An exposed leucine on a β-strand marked the binding site on the target, a T9SS type A sorting domain-containing protein from Hymenobacter sp. The binder was a nanobody of 121 residues. Every structure and every verdict on binding came from computation, not from measurement.

Target sequence: VAGYLIPTRVLATQSQQQRDEMVELYPNPASTELTVRLPVSSKTPVQVSLLTVLGKTVQTTAIASGQLQQGAKLNLSDVANGLYIVQLRSSAGTFTKRVVIQH

Starting nanobody, numbered sequentially rather than by antibody convention: QVQLQESGGGLVQAGGSLRLSCAASGRTGSLDYNGWYRQAPGKERELVATILRSGGTIYADSVRGRFTIARDNAKNTVYLQMNSLNPEDTAVYYCNAIQFKSNSDDFDAYWGQGTQVTVSS

That leucine, Leu83, lay against the binder's Tyr33 in CDR1 and Ile58 in CDR2, two of the three variable loops. From CDR3, Ile98 and Phe107 covered target Val53. The nanobody's framework also took part: Trp111 rested on target Leu54, Glu44 formed a salt bridge with target Lys56, and Asp61 hydrogen-bonded to target Asn81. Each trial made substitutions in the best binder so far, called the template.

Predicted binding after Thr57Asn in CDR2 and Phe100Asp and Lys101Tyr in CDR3 deteriorated. Thr57 had made a backbone hydrogen bond to target Gln102, Phe100 had lain against target Arg98, and Lys101 had no steady partner. An aspartate might have paired with the arginine, but the variant could not be placed reliably, perhaps for want of the ring's broad face.

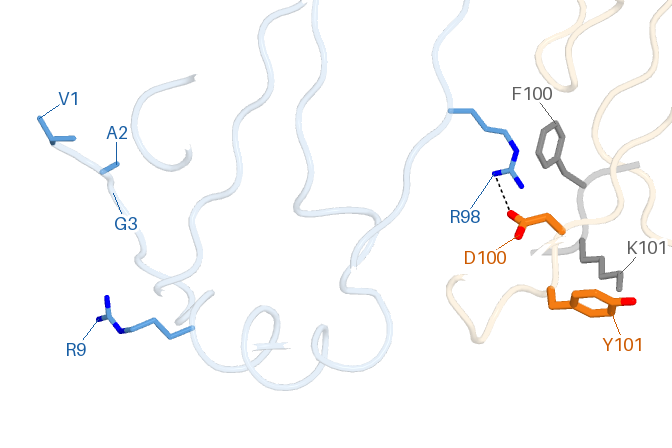
Phe100Asp and Lys101Tyr, with old side chains gray, new ones orange, and target residues, including Arg9 and Arg98, blue. Only one of the repeated predictions is pictured each time, with dashes for its possible hydrogen bonds; a bond that most other predictions lack is treated as absent in the text.

The variant with Ser54Asp in CDR2 and Asn103Gly and Asp105Ser in CDR3 was predicted to bind better, and became the template. Asp105 had sat near target Asp20, one negative charge beside another. Serine removed that pairing and hydrogen-bonded to target Thr96, while the binder's Phe100 gained contact with target Leu83. Position 54 stayed free and position 103 still grazed target Gln17, so relief of repulsion was a plausible, though unisolated, cause.

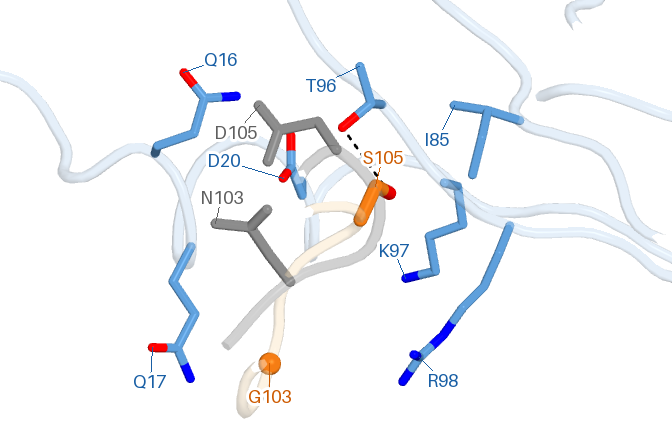
Asp105Ser and Asn103Gly with target Gln17, Asp20 and Thr96.

With Ile58Thr, Ile98Leu and Gly103Asn, the binder's affinity was expected to fall sharply. Ile58 had fitted against target Asn81, Gly82 and Val100, and Ile98 against target Val53. No dependable arrangement emerged, possibly because one nonpolar contact became smaller and more polar while the other changed shape.

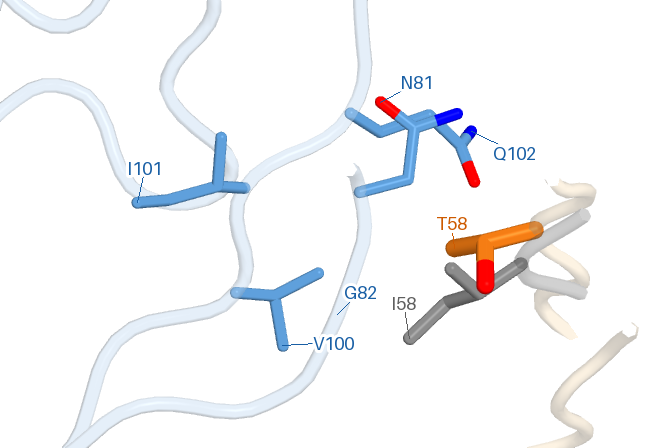
Ile58Thr, laid onto the template's pose, with target Asn81, Gly82 and Val100.

Modelled binding after Thr57Pro alone weakened. Both threonine and proline only brushed target Gln102, so the contacts did not explain the loss.

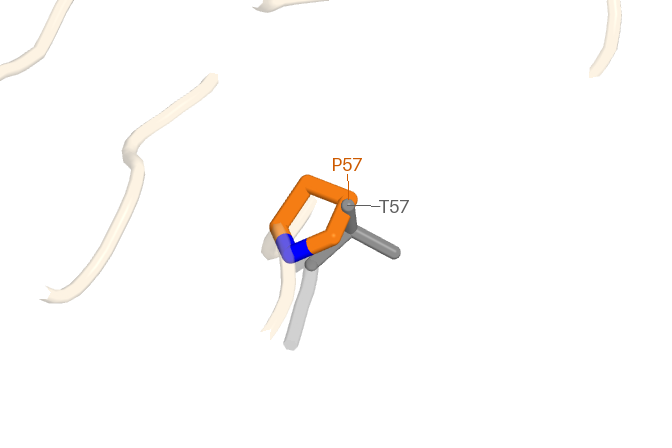
Thr57Pro, with no target residue near enough to draw.

The Ile58Phe, Phe100Met and Phe107Trp variant was judged far worse than the template in predicted binding. Larger side chains replaced those meeting target Val100 and Val53, and a flexible chain replaced the ring on target Leu83 and Arg98. The complex became uncertain although all three remained hydrophobic, suggesting that shape mattered too.

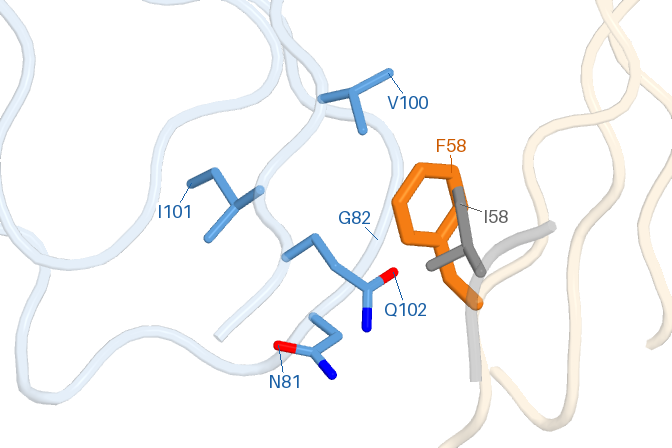
Ile58Phe with target Asn81, Gly82 and Val100.

Carrying Tyr33Asp, Tyr59Asp and Ser105Asn, the binder was predicted to lose much of its affinity. Tyr33 had covered target Leu83, Tyr59 in CDR2 had made a backbone hydrogen bond to target Asn81, and Ser105 had bonded to target Thr96. The variant found no convincing position. Charged groups are costly to remove from water, which may have told against the aspartates.

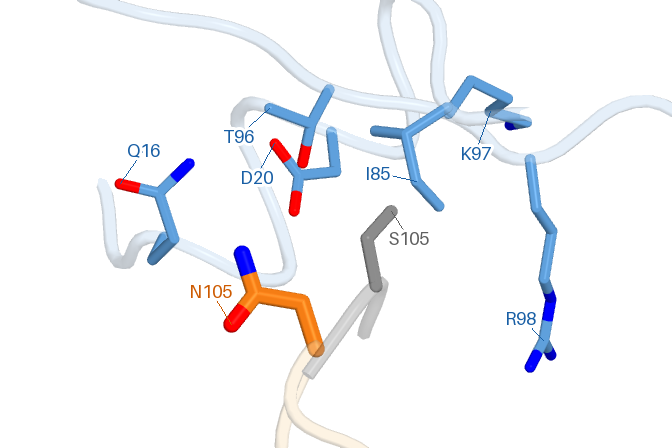
Ser105Asn, laid onto the template's pose, with target Asp20 and Thr96.

Computed binding after Ile58Thr, Gly103Thr and Ser105Gln deteriorated greatly. The substitutions trimmed the side chain facing target Val100 and enlarged those near target Gln17 and Thr96. Either lost packing or crowding could have been responsible, but the model was too uncertain to say.

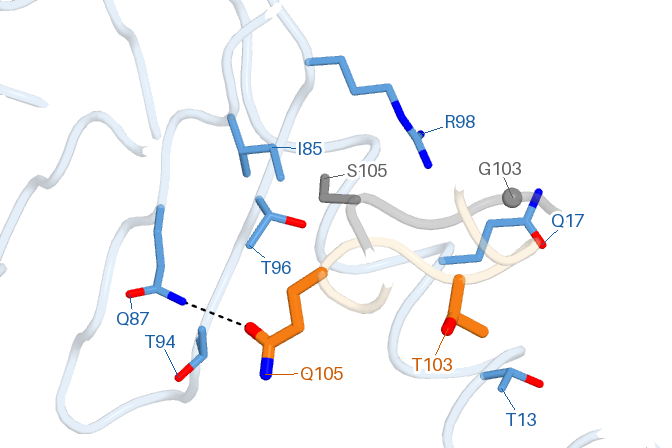
Ser105Gln and Gly103Thr with target Gln17, Thr96 and Arg98.

Set against the template, the Tyr33His, Ile58Ala and Ser102Pro variant had far worse predicted binding, and its placement was doubtful. Smaller residues presumably left target Leu83 and Val100 less covered. Ser102 had no lasting contact, although proline there could have reshaped CDR3.

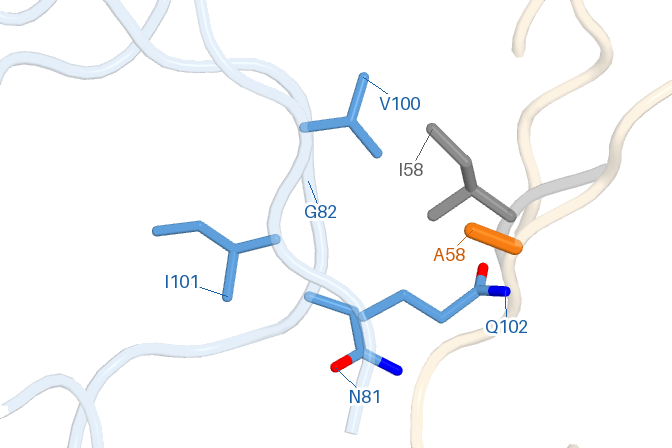
Ile58Ala, laid onto the template's pose, with target Gly82 and Val100.

With Leu52Asp and Arg53Thr in CDR2 and Phe107Tyr in CDR3, affinity was expected to rise, and all three were kept. Tyr107 preserved the ring's contact with target Val53 and added a hydrogen bond to that residue's backbone. Tyrosine can thus serve both the nonpolar and polar parts of a loop. Neither CDR2 position engaged the target steadily, before or after, so the hydroxyl was the likeliest contributor, though it was not tested alone.

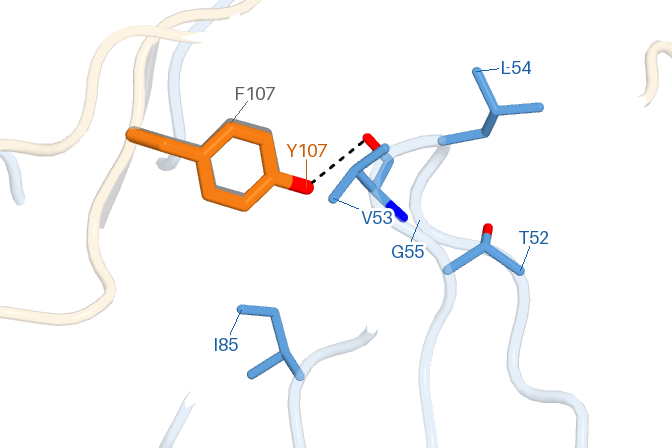
Phe107Tyr with target Val53, Leu54 and Ile85, the old binder laid onto the new pose.

Predicted binding after Gly103Ile, Ser105Tyr and Asp108Gly, all in CDR3, dropped steeply. In this template Ser105 lay against target Thr96 and made a backbone hydrogen bond to target Asp20, Gly103 skimmed target Gln17, and Asp108 had no regular partner. Added bulk or an altered loop shape might explain why no reliable complex appeared.

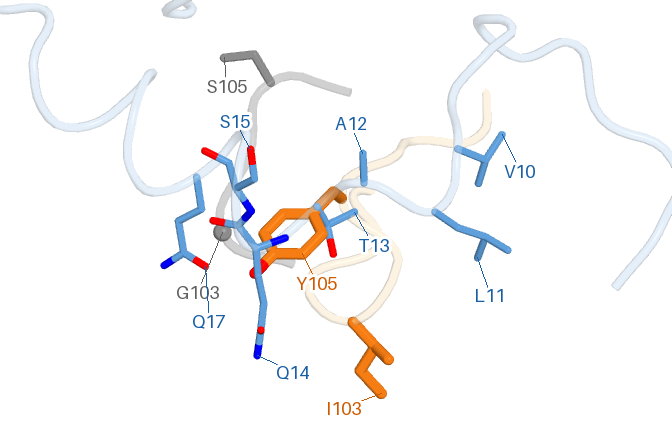
Ser105Tyr and Gly103Ile, laid onto the template's pose, with target Thr13, Gln14 and Gln17.

The Tyr33Gln variant was judged far worse in modelled binding. Glutamine still reached target Leu83, so contact alone was evidently not enough. This single substitution suggested that the leucine needed a broad aromatic face, which a narrow polar side chain could not supply.

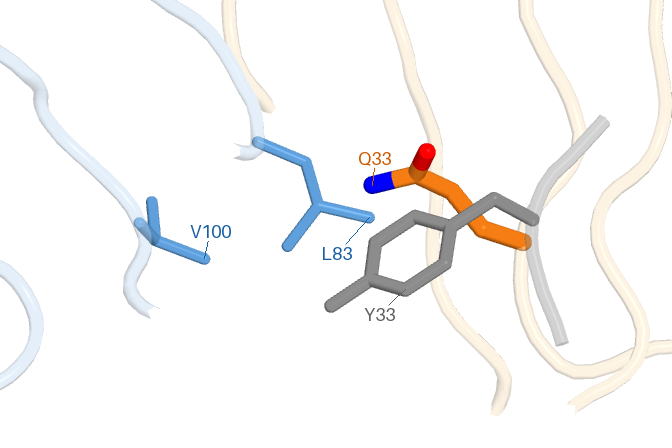
Tyr33Gln with target Leu83 and Val100.

With Asp108Gly alone, affinity was predicted to fall heavily, and the binder lost its defined position. Asp108 had no steady target contact to account for this. Glycine may have loosened CDR3 next to Tyr107, and could have sufficed to spoil the earlier trial that included it.

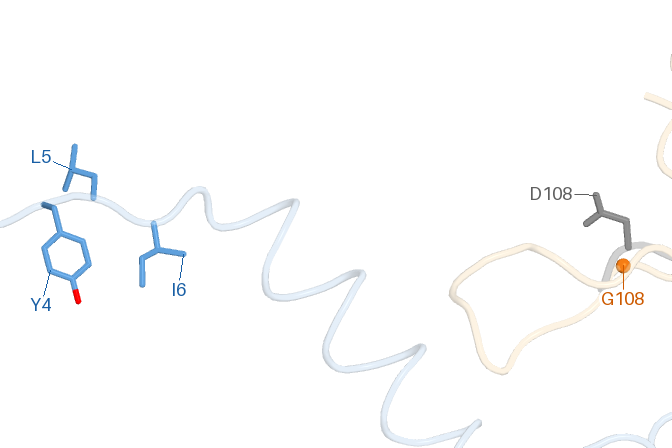
Asp108Gly with target Tyr4, Leu5 and Ile6.

Computed binding after Tyr33Gly, Tyr59Trp and Ser104Lys deteriorated severely, leaving no trustworthy structure. Glycine removed the ring from target Leu83, tryptophan added bulk where the binder bonded to target Asn81, and lysine put a positive charge where CDR3 had grazed target Asp20 and Arg98. Given the result for Tyr33Gln, the missing ring was a reasonable suspect.

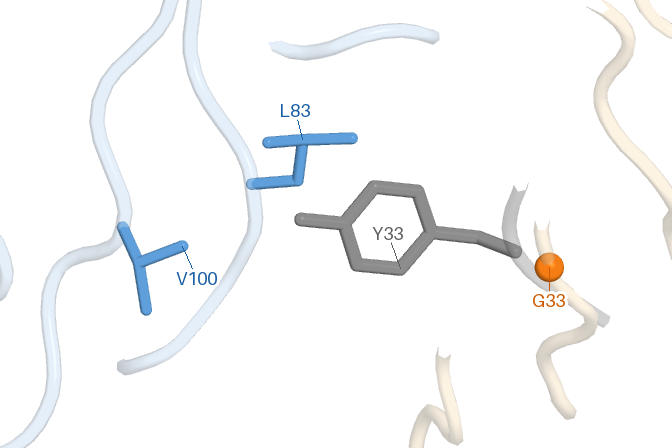
Tyr33Gly, laid onto the template's pose, with target Leu83 and Val100.

The Thr57Pro variant, made this time from the template containing Tyr107, was predicted to bind far worse and could not be positioned with confidence. Threonine's glancing contact with target Gln102 offered little explanation for so large a loss.

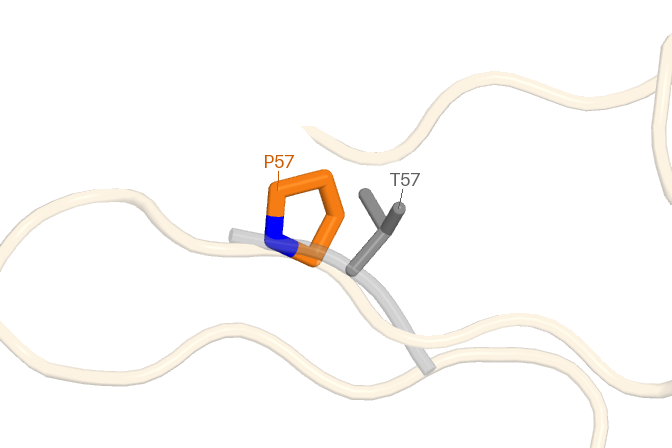
Thr57Pro, with no target residue within drawing distance.

With Asn34Met in CDR1 and Lys101Arg and Ser104Thr in CDR3, expected affinity rose, and the variant became the template. Where Ser104 had hardly reached target Asp20 and Arg98, Thr104 nestled against target Gln16 and Gln17 and made a backbone hydrogen bond to target Arg98. Its extra methyl group may have helped seat the loop. Binder positions 34 and 101 made no steady contacts in either form, but indirect contributions remained possible.

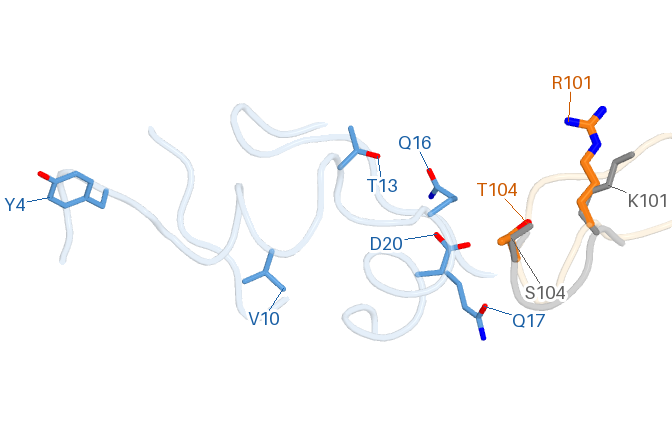
Ser104Thr and Lys101Arg with target Gln16, Gln17 and Asp20.

Modelled binding after Ile58Tyr, Phe100Tyr and Gly103Ala worsened greatly, with no clear arrangement of the partners. A large ring replaced the isoleucine beside target Gly82 and Val100, and a hydroxyl joined the ring on target Leu83 and Arg98. Both larger and smaller replacements for Ile58 had now accompanied losses, hinting at a close fit, although always alongside other substitutions.

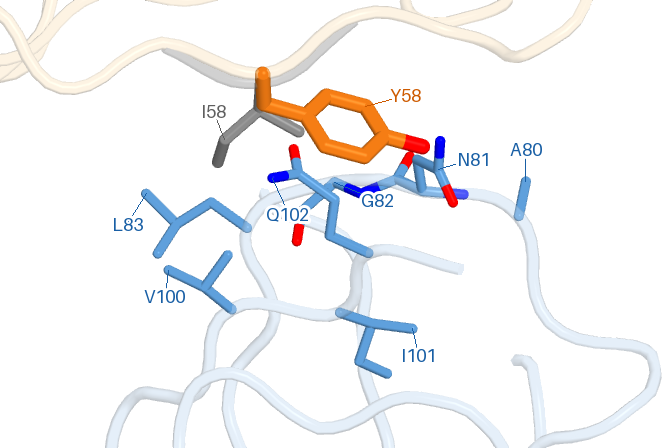
Ile58Tyr, laid onto the template's pose, with target Asn81, Gly82 and Val100.

The Thr57Pro variant of the template containing Thr104 was judged about equivalent in predicted binding, and was not adopted. Either residue touched target Gln102 only lightly. Proline restricts the backbone, and its cost apparently depended on the rest of the binder in a way the contacts did not reveal.

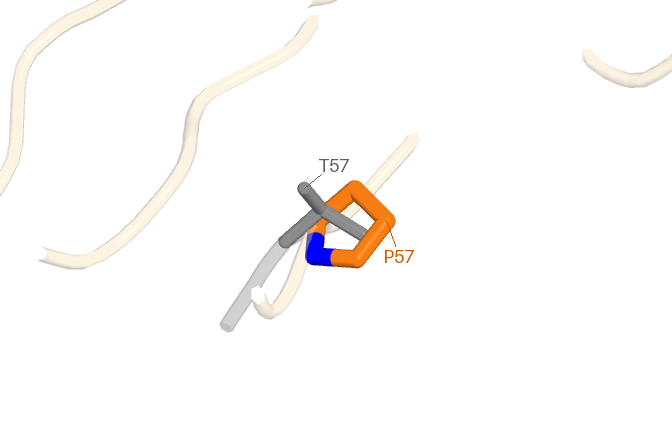
Thr57Pro, with no target residue close enough to appear.

Given Tyr33Lys, Phe100Tyr and Thr104Val, the binder's computed affinity fell sharply, and its placement became unreliable. Both rings on target Leu83 had been altered, while valine kept threonine's branched shape near target Gln16 and Gln17 but lacked its hydroxyl. The loss fitted the earlier sensitivity of Tyr33 without clearing the other two substitutions.

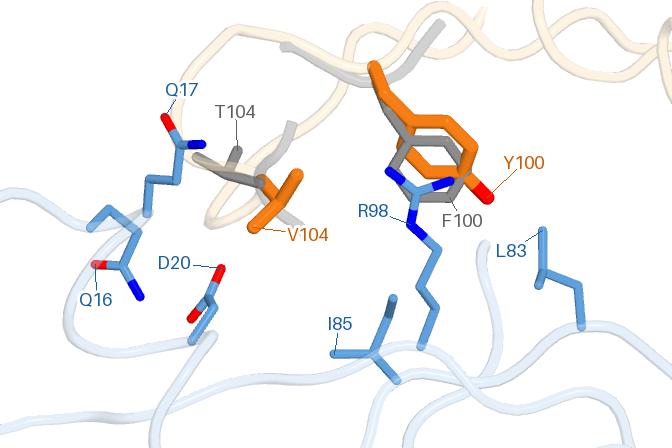
Thr104Val and Phe100Tyr, laid onto the template's pose, with target Gln17, Leu83 and Arg98.

Predicted binding after Ala109Leu in CDR3 improved, and the substitution was kept. Alanine had scarcely reached target Val53, whereas the longer leucine settled on target Leu54, which also met the binder's Trp111. The binder's Ser105 lost its backbone hydrogen bond to target Asp20 and its contact with target Lys97, but burying more nonpolar surface apparently outweighed both.

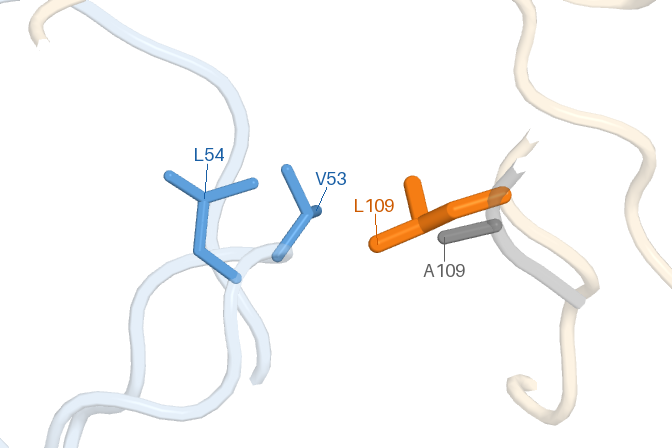
Ala109Leu with target Val53 and Leu54.

This last variant was the best overall, with far better predicted binding than the start and a confidently modelled interface. It carried Asn34Met, Leu52Asp, Arg53Thr, Ser54Asp, Lys101Arg, Asn103Gly, Ser104Thr, Asp105Ser, Phe107Tyr and Ala109Leu.

Final sequence: QVQLQESGGGLVQAGGSLRLSCAASGRTGSLDYMGWYRQAPGKERELVATIDTDGGTIYADSVRGRFTIARDNAKNTVYLQMNSLNPEDTAVYYCNAIQFRSGTSDYDLYWGQGTQVTVSS

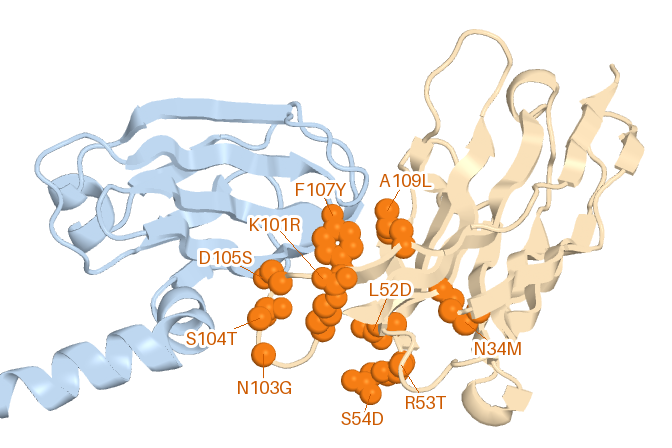
The whole final complex, with the target pale blue, the binder pale orange, and side chains that differ from the start as orange spheres.

The predictions favored a binder that covered two nonpolar patches. Around target Leu83 and Val100, that meant an aromatic Tyr33, supported by a single substitution, together with the ring of Phe100 and the branched Ile58, supported only by combined ones. At target Val53 and Leu54, it meant aliphatic Ile98 and Leu109, framework Tyr37 and Trp111, and a Tyr107 able to hydrogen-bond to the backbone. Polar contacts completed the interface, joining binder Glu44 to target Lys56, binder Tyr59 and Asp61 to target Asn81, and binder Thr57 and Arg64 to target Gln102 and His103, respectively.

In CDR3, the favored designs had small, neutral hydroxyl-bearing residues at 104 and 105, and retained Asp108 despite its lack of a partner. The predictions argued against removing the ring at binder position 33, or placing glycine at 108 or proline at 57, which never helped. More tentatively, they also disfavored resizing Ile58, adding bulk at 103 and 105, and setting a negative charge beside target Asp20.